Designing a nanobody against a phage head completion protein

The target is a phage head completion protein from Synergistales, or possibly one domain of it. The site consists mainly of β-strand residues, with a small helical patch alongside.

Target sequence: MRSTTTSIGDLRSRVIISRSERTPDGMGGWSIVPLELAVLWASVRVPSFENGVIAGGEVEIRTHIVRVRQTDITMSVQINDIVTWRGFKLVVKACRPLGREWVDFDCRLEAPE

Starting nanobody sequence: QVQLQESGGGLEQAGDSLRLSCAASGLPFSAYPMGWFRQAPGKEREFVAYIGPSGSITYYTNSVKGRFTISRDNAKNTVYLQMNSLKPEDTAVYYCARMRVTSLSNLQNGADYWGQGTQVTVSS

The predicted pose of the binder on its target:
């Protein structure tokens, strides 16, 4: 559940969208390296309802919702991409288009380290 | 229109340093990754360096790692390439580029706009 109305003026946060990739390090091992895809204006909010209660003992916590305009870039965002907001890393867990104008990223705050 | 203008090329001796600049206009500069490519005589243009929109994420082709540093000043809409410990094989025309990539495996083909280039020549 979410707010049903957004205007362009509500996109007041700057966020960085990035993707982590595994790449050989040249010594027989692997590195996890980020690739920054874009910097975007967004609305970032914390849901007002309790969510993420899962039957069977598993819990998926959605801590932040990031709303951006629908563009070729934002429609290319994938599950487990990272939204960096105010230095926090928010892991994308769902991408939900809202009509033709917006897309919401349902995110889980990544623990430090 | 998007415009990218490189400057700072010249003739150098091996072991010297050189700093290239790229002024960008006609785009929201801070929203895009940027990069440097080079084309040596008789060769295809090759990827040299990438910098993310924030300026904190960078990648380099193996032959320049540890010698070249890409940076950006988003307030001045400018990208730099600091080239240290120059070698004769660094001789090329260097191009600034706006990048649009979704995978590290495609950095070589990741540019959608180019500058006119600046010549760097390194003699032994």
């Amino acid at each position: 559940m979410r707010s049903t109305t957004t205007s362009i003026g509500d996109l007041r946060s700057r966020v960085i969208i990035s993707r982590s990739e595994r790449t050989p390090d040249g010594m027989g091992g692997w590195s996890i390296v980020p690739l920054e895809l874009a910097v975007l204006w967004a609305s970032v909010r914390v849901p007002s309802f309790e969510n993420g209660v899962i039957a069977g003992g598993e819990v998926e916590i959605r801590t932040h919702i990031v709303r951006v305009r629908q563009t070729d870039i934002t429609m290319s965002v994938q599950i487990n991409d990272i939204v960096t907001w105010r230095g926090f890393k928010l892991v994308v867990k769902a991408c939900r288009p809202l009509g033709r104008e917006w897309v919401d990223f349902d995110c889980r705050l990544e623990a430090p380290e | 229109q998007v415009q990218l203008q490189e400057s700072g090329g010249g003739l150098e001796q091996a072991g010297d340093s050189l700093r290239l600049s790229c002024a960008a206009s006609g785009l929201p500069f801070s929203a895009y990754p940027m990069g440097w490519f080079r084309q040596a005589p008789g060769k295809e243009r090759e990827f040299v360096a990438y910098i993310g929109p924030s300026g904190s994420i960078t990648y380099y082709t193996n032959s320049v790692k540890g010698r070249f540093t890409i940076s950006r000043d988003n307030a001045k809409n400018t990208v730099y390439l600091q080239m240290n410990s120059l070698k004769p094989e660094d001789t090329a025309v260097y191009y600034c580029a706006r990048m649009r990539v979704t995978s590290l495996s495609n950095l070589q083909n990741g540019a959608d706009y180019w500058g006119q280039g600046t010549q760097v020549t390194v003699s032994s």

Numbering runs sequentially along each chain and follows no antibody scheme. Every structure and binding effect described here is computed, not measured.

In the starting model, the binder's first loop, CDR1, pairs with the backbone of target V39. CDR2 lies along target residues V33 to V39, and CDR3 reaches target R19, E21, V33, L35 and D72. Each variant is made from the best design so far, called the parent sequence, and is compared with it. Swaps always refer to the binder.

The variant with P33V and S54K shows a large loss of predicted affinity. In the parent, P33 of CDR1 only grazes target E36 and L37, while S54 of CDR2 hydrogen-bonds to target E36 through both backbone and side chain. Lysine might seem a good partner for glutamate, but it is probably too long to reproduce serine's close bond. The variant cannot be placed reliably on the target, and either swap could be responsible.

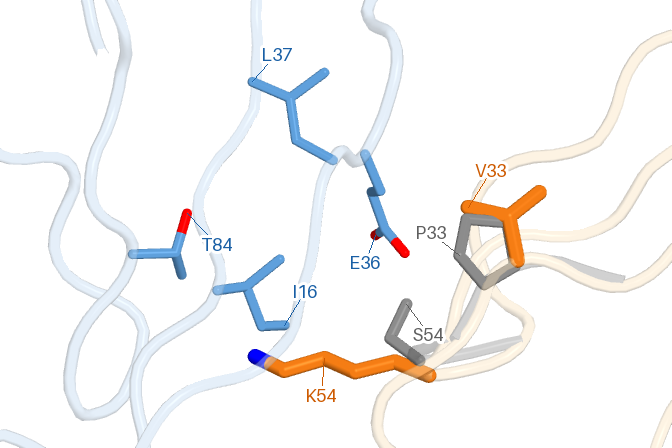
S54K and P33V are overlaid on the parent's pose near target E36 and L37, with old side chains gray, new ones orange and target residues blue. In every panel, a dashed line is a polar contact in that particular model; the discussion ignores those that don't recur across predictions.

If S56F and L104F are introduced, the prediction is severely impaired binding. Binder S56 has little contact with target E36, whereas L104 in CDR3 rests against target E21 and V33 and makes a backbone hydrogen bond to that glutamate. No dependable model of the new complex emerges. A rigid ring may fit poorly in leucine's place, although the swap at 56 may also contribute.

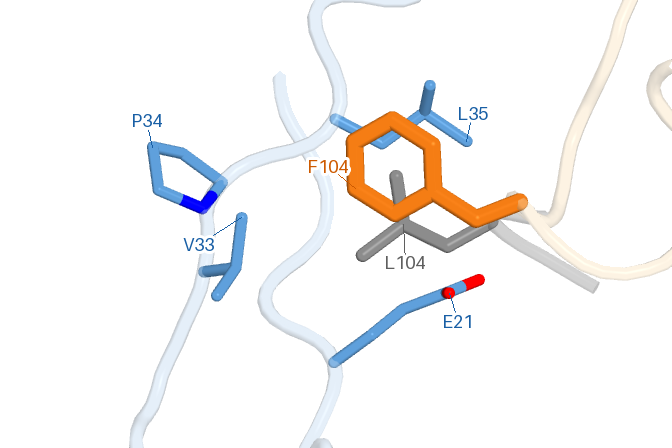
L104F is shown with target E21, V33, P34 and L35.

R100K with T102R leaves the binder's predicted hold on the target tighter. In CDR3, K100 keeps the salt bridge that arginine makes to target D72 and adds packing against target I73. R102 retains threonine's backbone hydrogen bond to target R19, while its longer side chain reaches the helical patch, bonding to the backbone of target D72 and to target S76, against which it also packs. This added reach plausibly helps, though the swaps are not tested apart. Both enter the parent sequence.

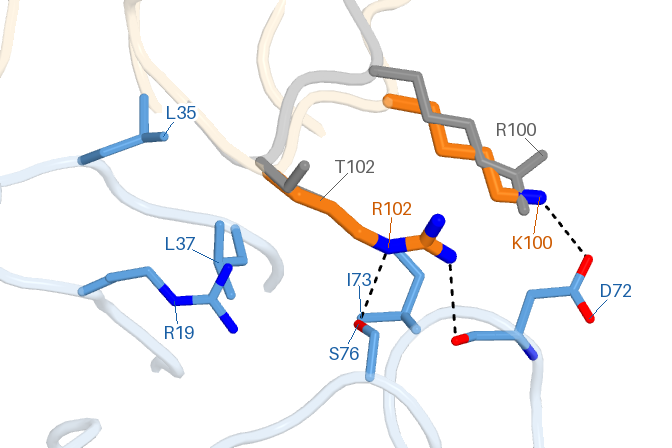
T102R and R100K are shown with target R19, D72, I73 and S76.

If S54V and V101D are put into this new parent, binding is expected to weaken sharply. Valine lacks the hydroxyl with which binder S54 bonds to target E36, and aspartate puts a charge where binder V101 lies against the hydrophobic target L35. Both look like chemical mismatches, but with no reliable pose for the variant this remains an inference.

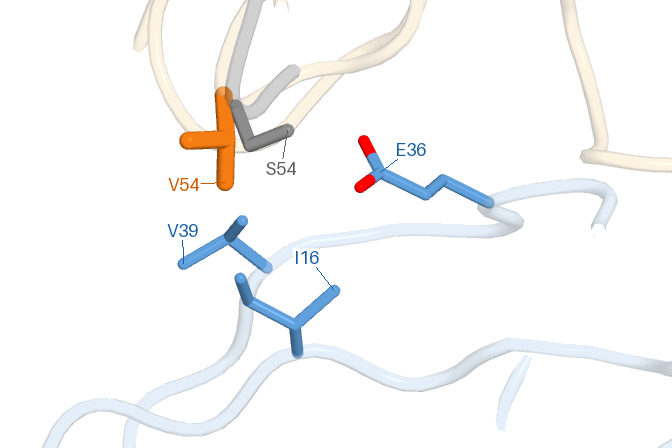
S54V is overlaid on the parent's pose near target I16, E36 and V39.

The variant carrying S30K and I57L suffers a large drop in predicted affinity. S30 in CDR1 sits at the margin, brushing target R14 and V39, while I57 in CDR2 packs against target P34 and E36. Leucine is similarly hydrophobic but branches farther from the backbone, which could spoil the fit. The variant's placement is uncertain, and the parent's contacts do not readily explain so large an effect.

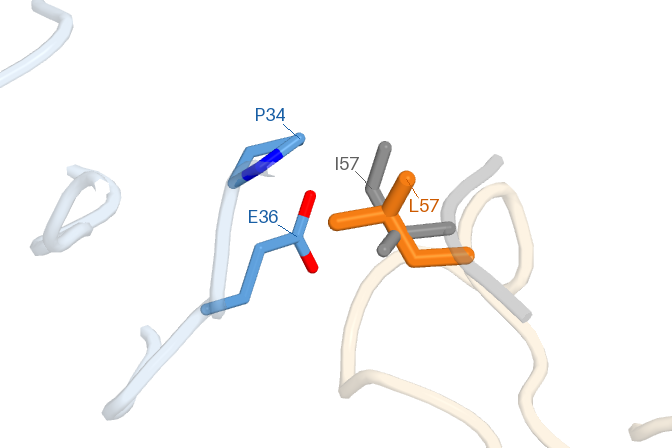
I57L is shown with target P34 and E36.

With S103G and L104M, the computed verdict is strong impairment. Both CDR3 positions engage target E21 in the parent, S103 by a hydrogen bond and L104 by packing. Glycine removes the hydroxyl and frees the backbone, while methionine replaces a branched side chain with a more flexible one. Together they may loosen this stretch of the loop, but there is no trustworthy pose and neither can be blamed alone.

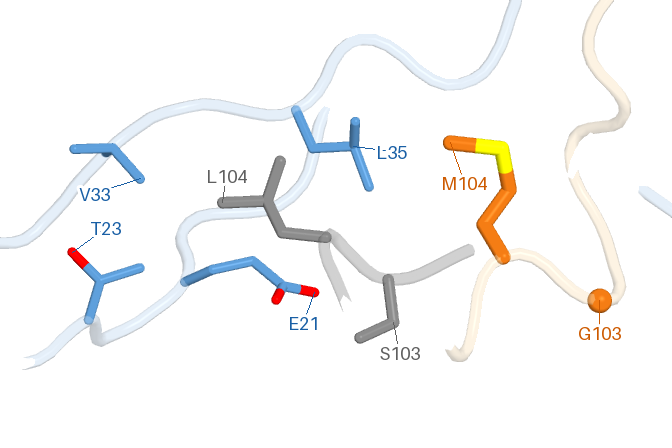
L104M and S103G are overlaid on the parent's pose near target E21, T23, V33 and L35.

R102Y and S103W leave the modelled hold much looser. Binder Y102 keeps the backbone bond to target R19 and lies against target I73 and S76, but loses arginine's hydrogen bonds to the helical patch. Binder W103 gives up the bond to target E21 and instead packs against target R19, E21 and Q78. Binder P33 also loses contact with target L37. Aromatic bulk appears to be a poor substitute for the polar contacts of this pair.

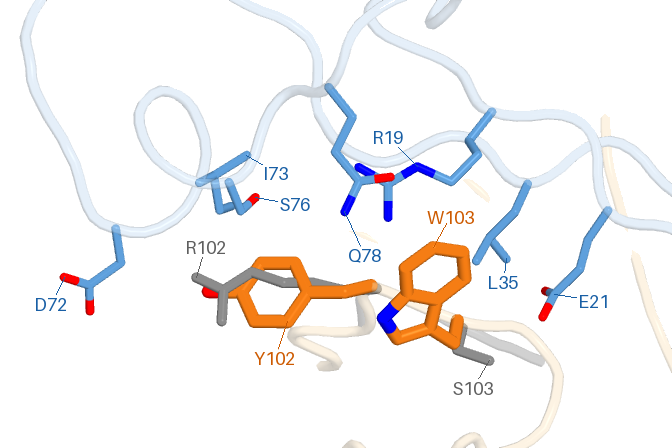
R102Y and S103W are shown with target R19, E21, I73, S76 and Q78.

If P53M and S56E are introduced into CDR2, binding is predicted to weaken. Binder P53 packs against target E36, A38 and V39; methionine instead covers target E36, L37 and A38 and adds a backbone bond to the glutamate. Binder E56 reaches target I16.

The whole binder also shifts. Its S54 now meets target I16 and its L107 meets target V33 and L35, but its A31 and Y59 lose their bonds to the backbone of target V39 and P34, and its P33 leaves target L37. The new packing seemingly fails to repay the lost hydrogen bonds along the strand.

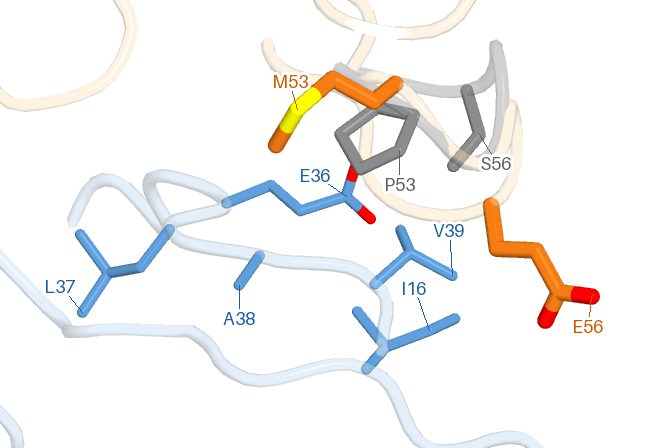
P53M and S56E are shown with target I16, E36, L37, A38 and V39.

Combining A31I with S54K brings a steep fall in predicted affinity. Binder A31 pairs backbone to backbone with target V39, a bond that isoleucine could in principle keep, but the variant has no dependable pose in which to check. Once again the serine hydroxyl that bonds to target E36 is gone. Suspicion therefore falls on binder position 54, although it has not been changed alone.

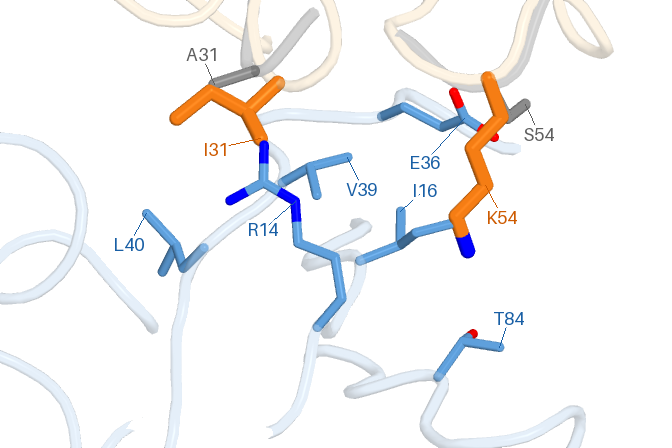
A31I and S54K are overlaid on the parent's pose near target R14, I16, E36 and V39.

If Y50N and Y59D are introduced, the predicted result is a major impairment. These binder tyrosines each do two jobs: Y50 packs against target L35 and bonds to the backbone of target E36, while Y59 packs against target V33 and bonds to the backbone of target P34. Asparagine and aspartate are probably too short and polar to do the same, and the variant finds no convincing position on the target.

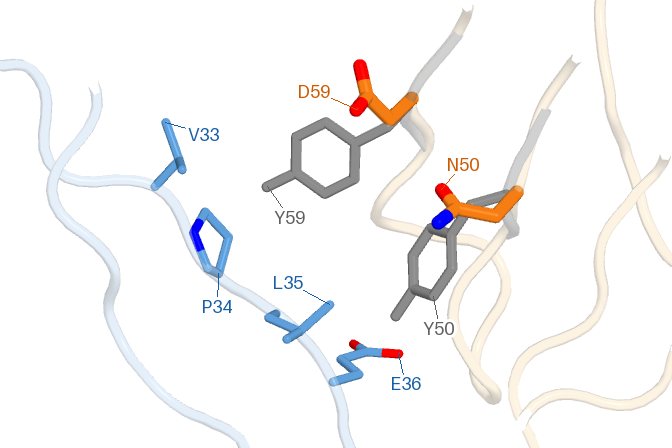
Y59D and Y50N are overlaid on the parent's pose along target V33 to E36.

Y50F with I57P makes the computed grip far looser. Phenylalanine keeps the ring that meets target L35 but lacks the hydroxyl that bonds to the backbone of target E36. Proline replaces the isoleucine lying against target P34 and E36, and it may also distort CDR2 by restricting the backbone. Without a reliable model, these explanations cannot be separated.

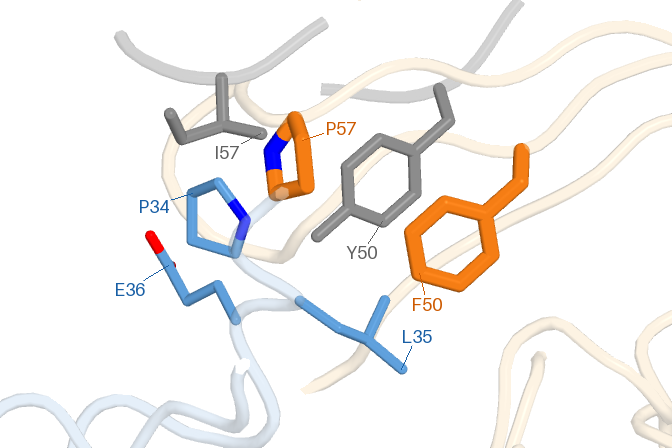
I57P and Y50F are shown with target P34, L35 and E36.

If the binder receives P53Y and R102H, binding is expected to become much weaker. Tyrosine is far bulkier than the proline that fits against target E36, A38 and V39. Histidine is shorter than arginine and mostly uncharged, so it may fail to bond to target D72 and S76. The new contacts are unknown because the complex cannot be modelled with confidence.

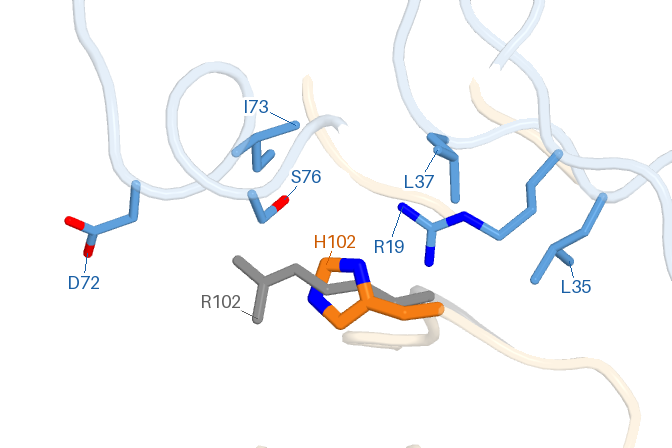
R102H is shown with target R19, D72, I73 and S76.

The variant with A31Y and S56R gains predicted affinity. Y31 in CDR1 preserves the backbone pairing with target V39, packs against target R14 and V39, and adds a hydrogen bond to target W41. Binder R56 makes no lasting target contact, and binder S103 loses its bond to target E21. The contacts suggest that tyrosine contributes most, by covering surface that alanine cannot reach, but an indirect effect of arginine is possible. Both swaps join the parent sequence.

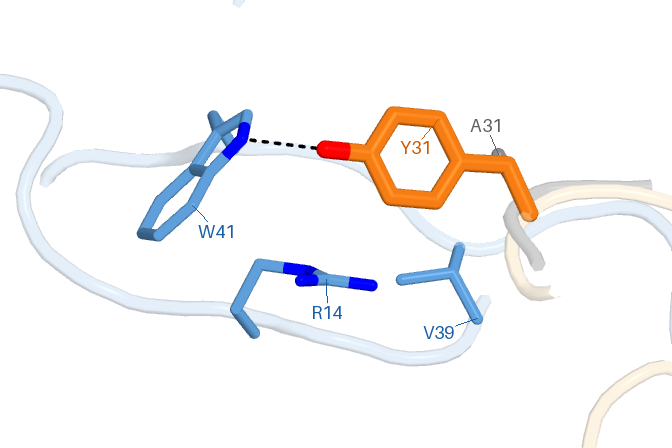
A31Y is shown with target R14, V39 and W41.

With I57V and S103G, the computed verdict is improvement. Binder V57 keeps isoleucine's branching next to the backbone and still packs against target P34 and E36. Binder position 103 only skims target E21 and L35, before and after. Elsewhere, binder L104 gains packing against target L35, while binder Y59 loses its bond to the backbone of target P34.

These small changes do not clearly explain the gain. Unlike its earlier pairing with L104M, S103G here has no hydrogen bond to give up and keeps leucine as its neighbour, which it may help to settle. Both swaps are carried forward.

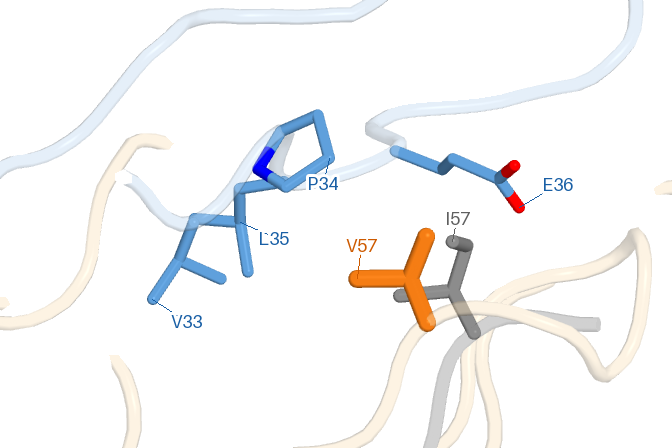
I57V is shown with target V33, P34, L35 and E36.

R102F and L104V leave the predicted hold looser. Binder F102 keeps the backbone bond to target R19 and packs against target D72, I73 and S76, but cannot make arginine's side-chain hydrogen bonds. Binder V104 retains leucine's contacts with target E21, V33 and L35. The missing polar bonds are thus the likelier cause, though the smaller valine may also fill its space less well.

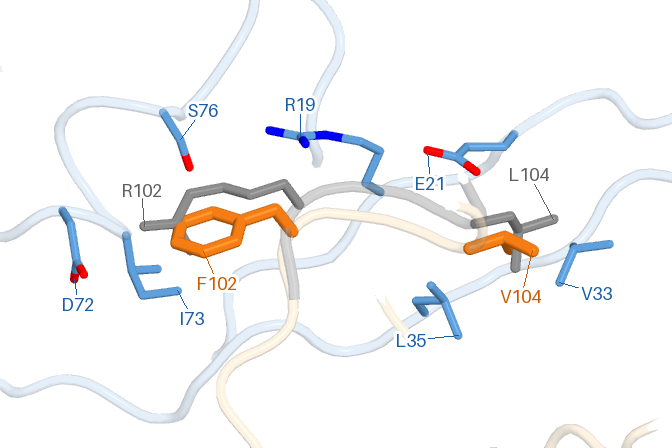
R102F and L104V are shown with target R19, E21, V33, L35, D72, I73 and S76.

If Y31A and P53A are introduced, binding is predicted to weaken greatly. The first swap removes the side chain that engages target R14, V39 and W41. The second removes the rigid ring lying against target E36, A38 and V39. No reliable pose results. Since earlier parents are placed on the target with alanine at 31, losing the proline probably matters too.

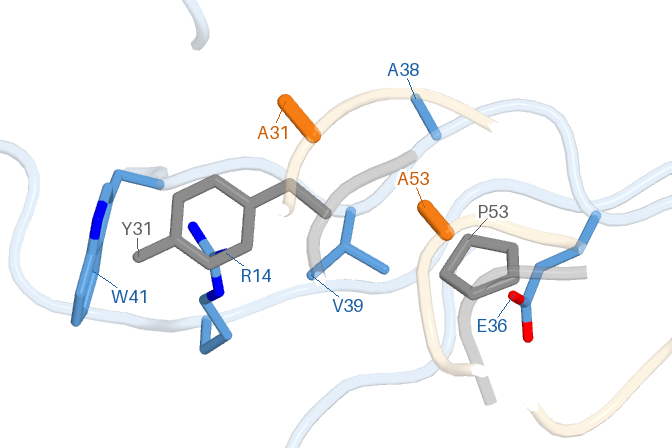
Y31A and P53A are shown with target R14, E36, A38, V39 and W41.

The variant with R102Q and L104F shows a large loss of computed affinity. Glutamine can form hydrogen bonds but lacks the length and charge that arginine brings to target D72 and S76. Phenylalanine at 104 again accompanies a poor result, consistent with crowding near target E21, V33 and L35. The variant's placement is too uncertain to confirm either idea.

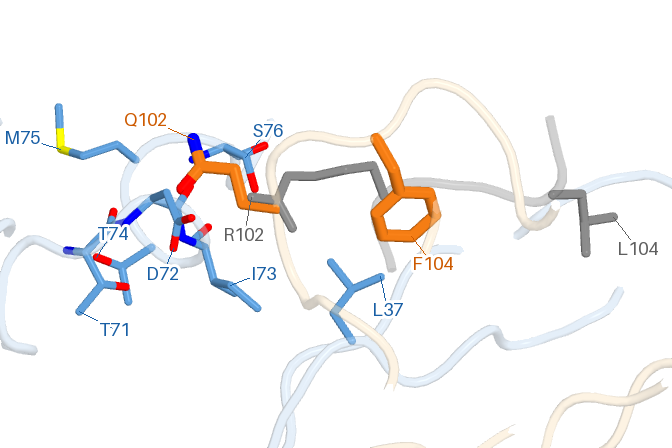
L104F and R102Q are overlaid on the parent's pose, with target L37, D72, I73 and S76 drawn.

The best design is therefore the parent sequence carrying A31Y, S56R, I57V, R100K, T102R and S103G. It is predicted to bind far better than the starting nanobody, and its interface is modelled with confidence.

Final sequence: QVQLQESGGGLEQAGDSLRLSCAASGLPFSYYPMGWFRQAPGKEREFVAYIGPSGRVTYYTNSVKGRFTISRDNAKNTVYLQMNSLKPEDTAVYYCARMKVRGLSNLQNGADYWGQGTQVTVSS

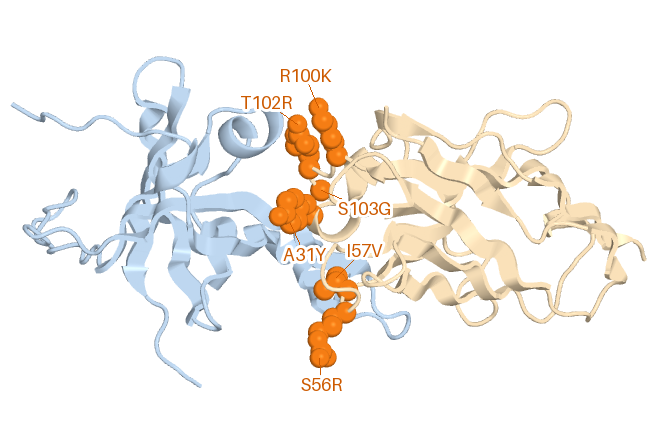
The whole final complex is shown with the target pale blue, the binder pale orange and the side chains that differ from the start as orange spheres.

The predictions favor a binder that follows the target strand from V33 to V39, combining hydrogen bonds to its backbone with close packing. In CDR1, tyrosine at 31 pairs with target V39 and reaches target R14 and W41. In CDR2, the preferred set is tyrosine at 50, proline at 53, serine at 54 to bond with target E36, a β-branched residue such as valine at 57, and tyrosine at 59, which in the final model bonds to target T23 and packs against target T23 and V33.

In CDR3, they favor a positive charge at 100 for target D72, a small hydrophobic residue at 101 for target L35 and L37, and arginine at 102 for the helical patch. Leucine suits 104, and glycine is accepted beside it at 103. They disfavor replacing binder P53 or S54, stripping the tyrosines of their rings or hydroxyls, putting a charge at 101, and placing aromatic rings at 102 to 104. Because every variant carries two swaps, each single-position preference remains an inference from paired changes and modelled contacts.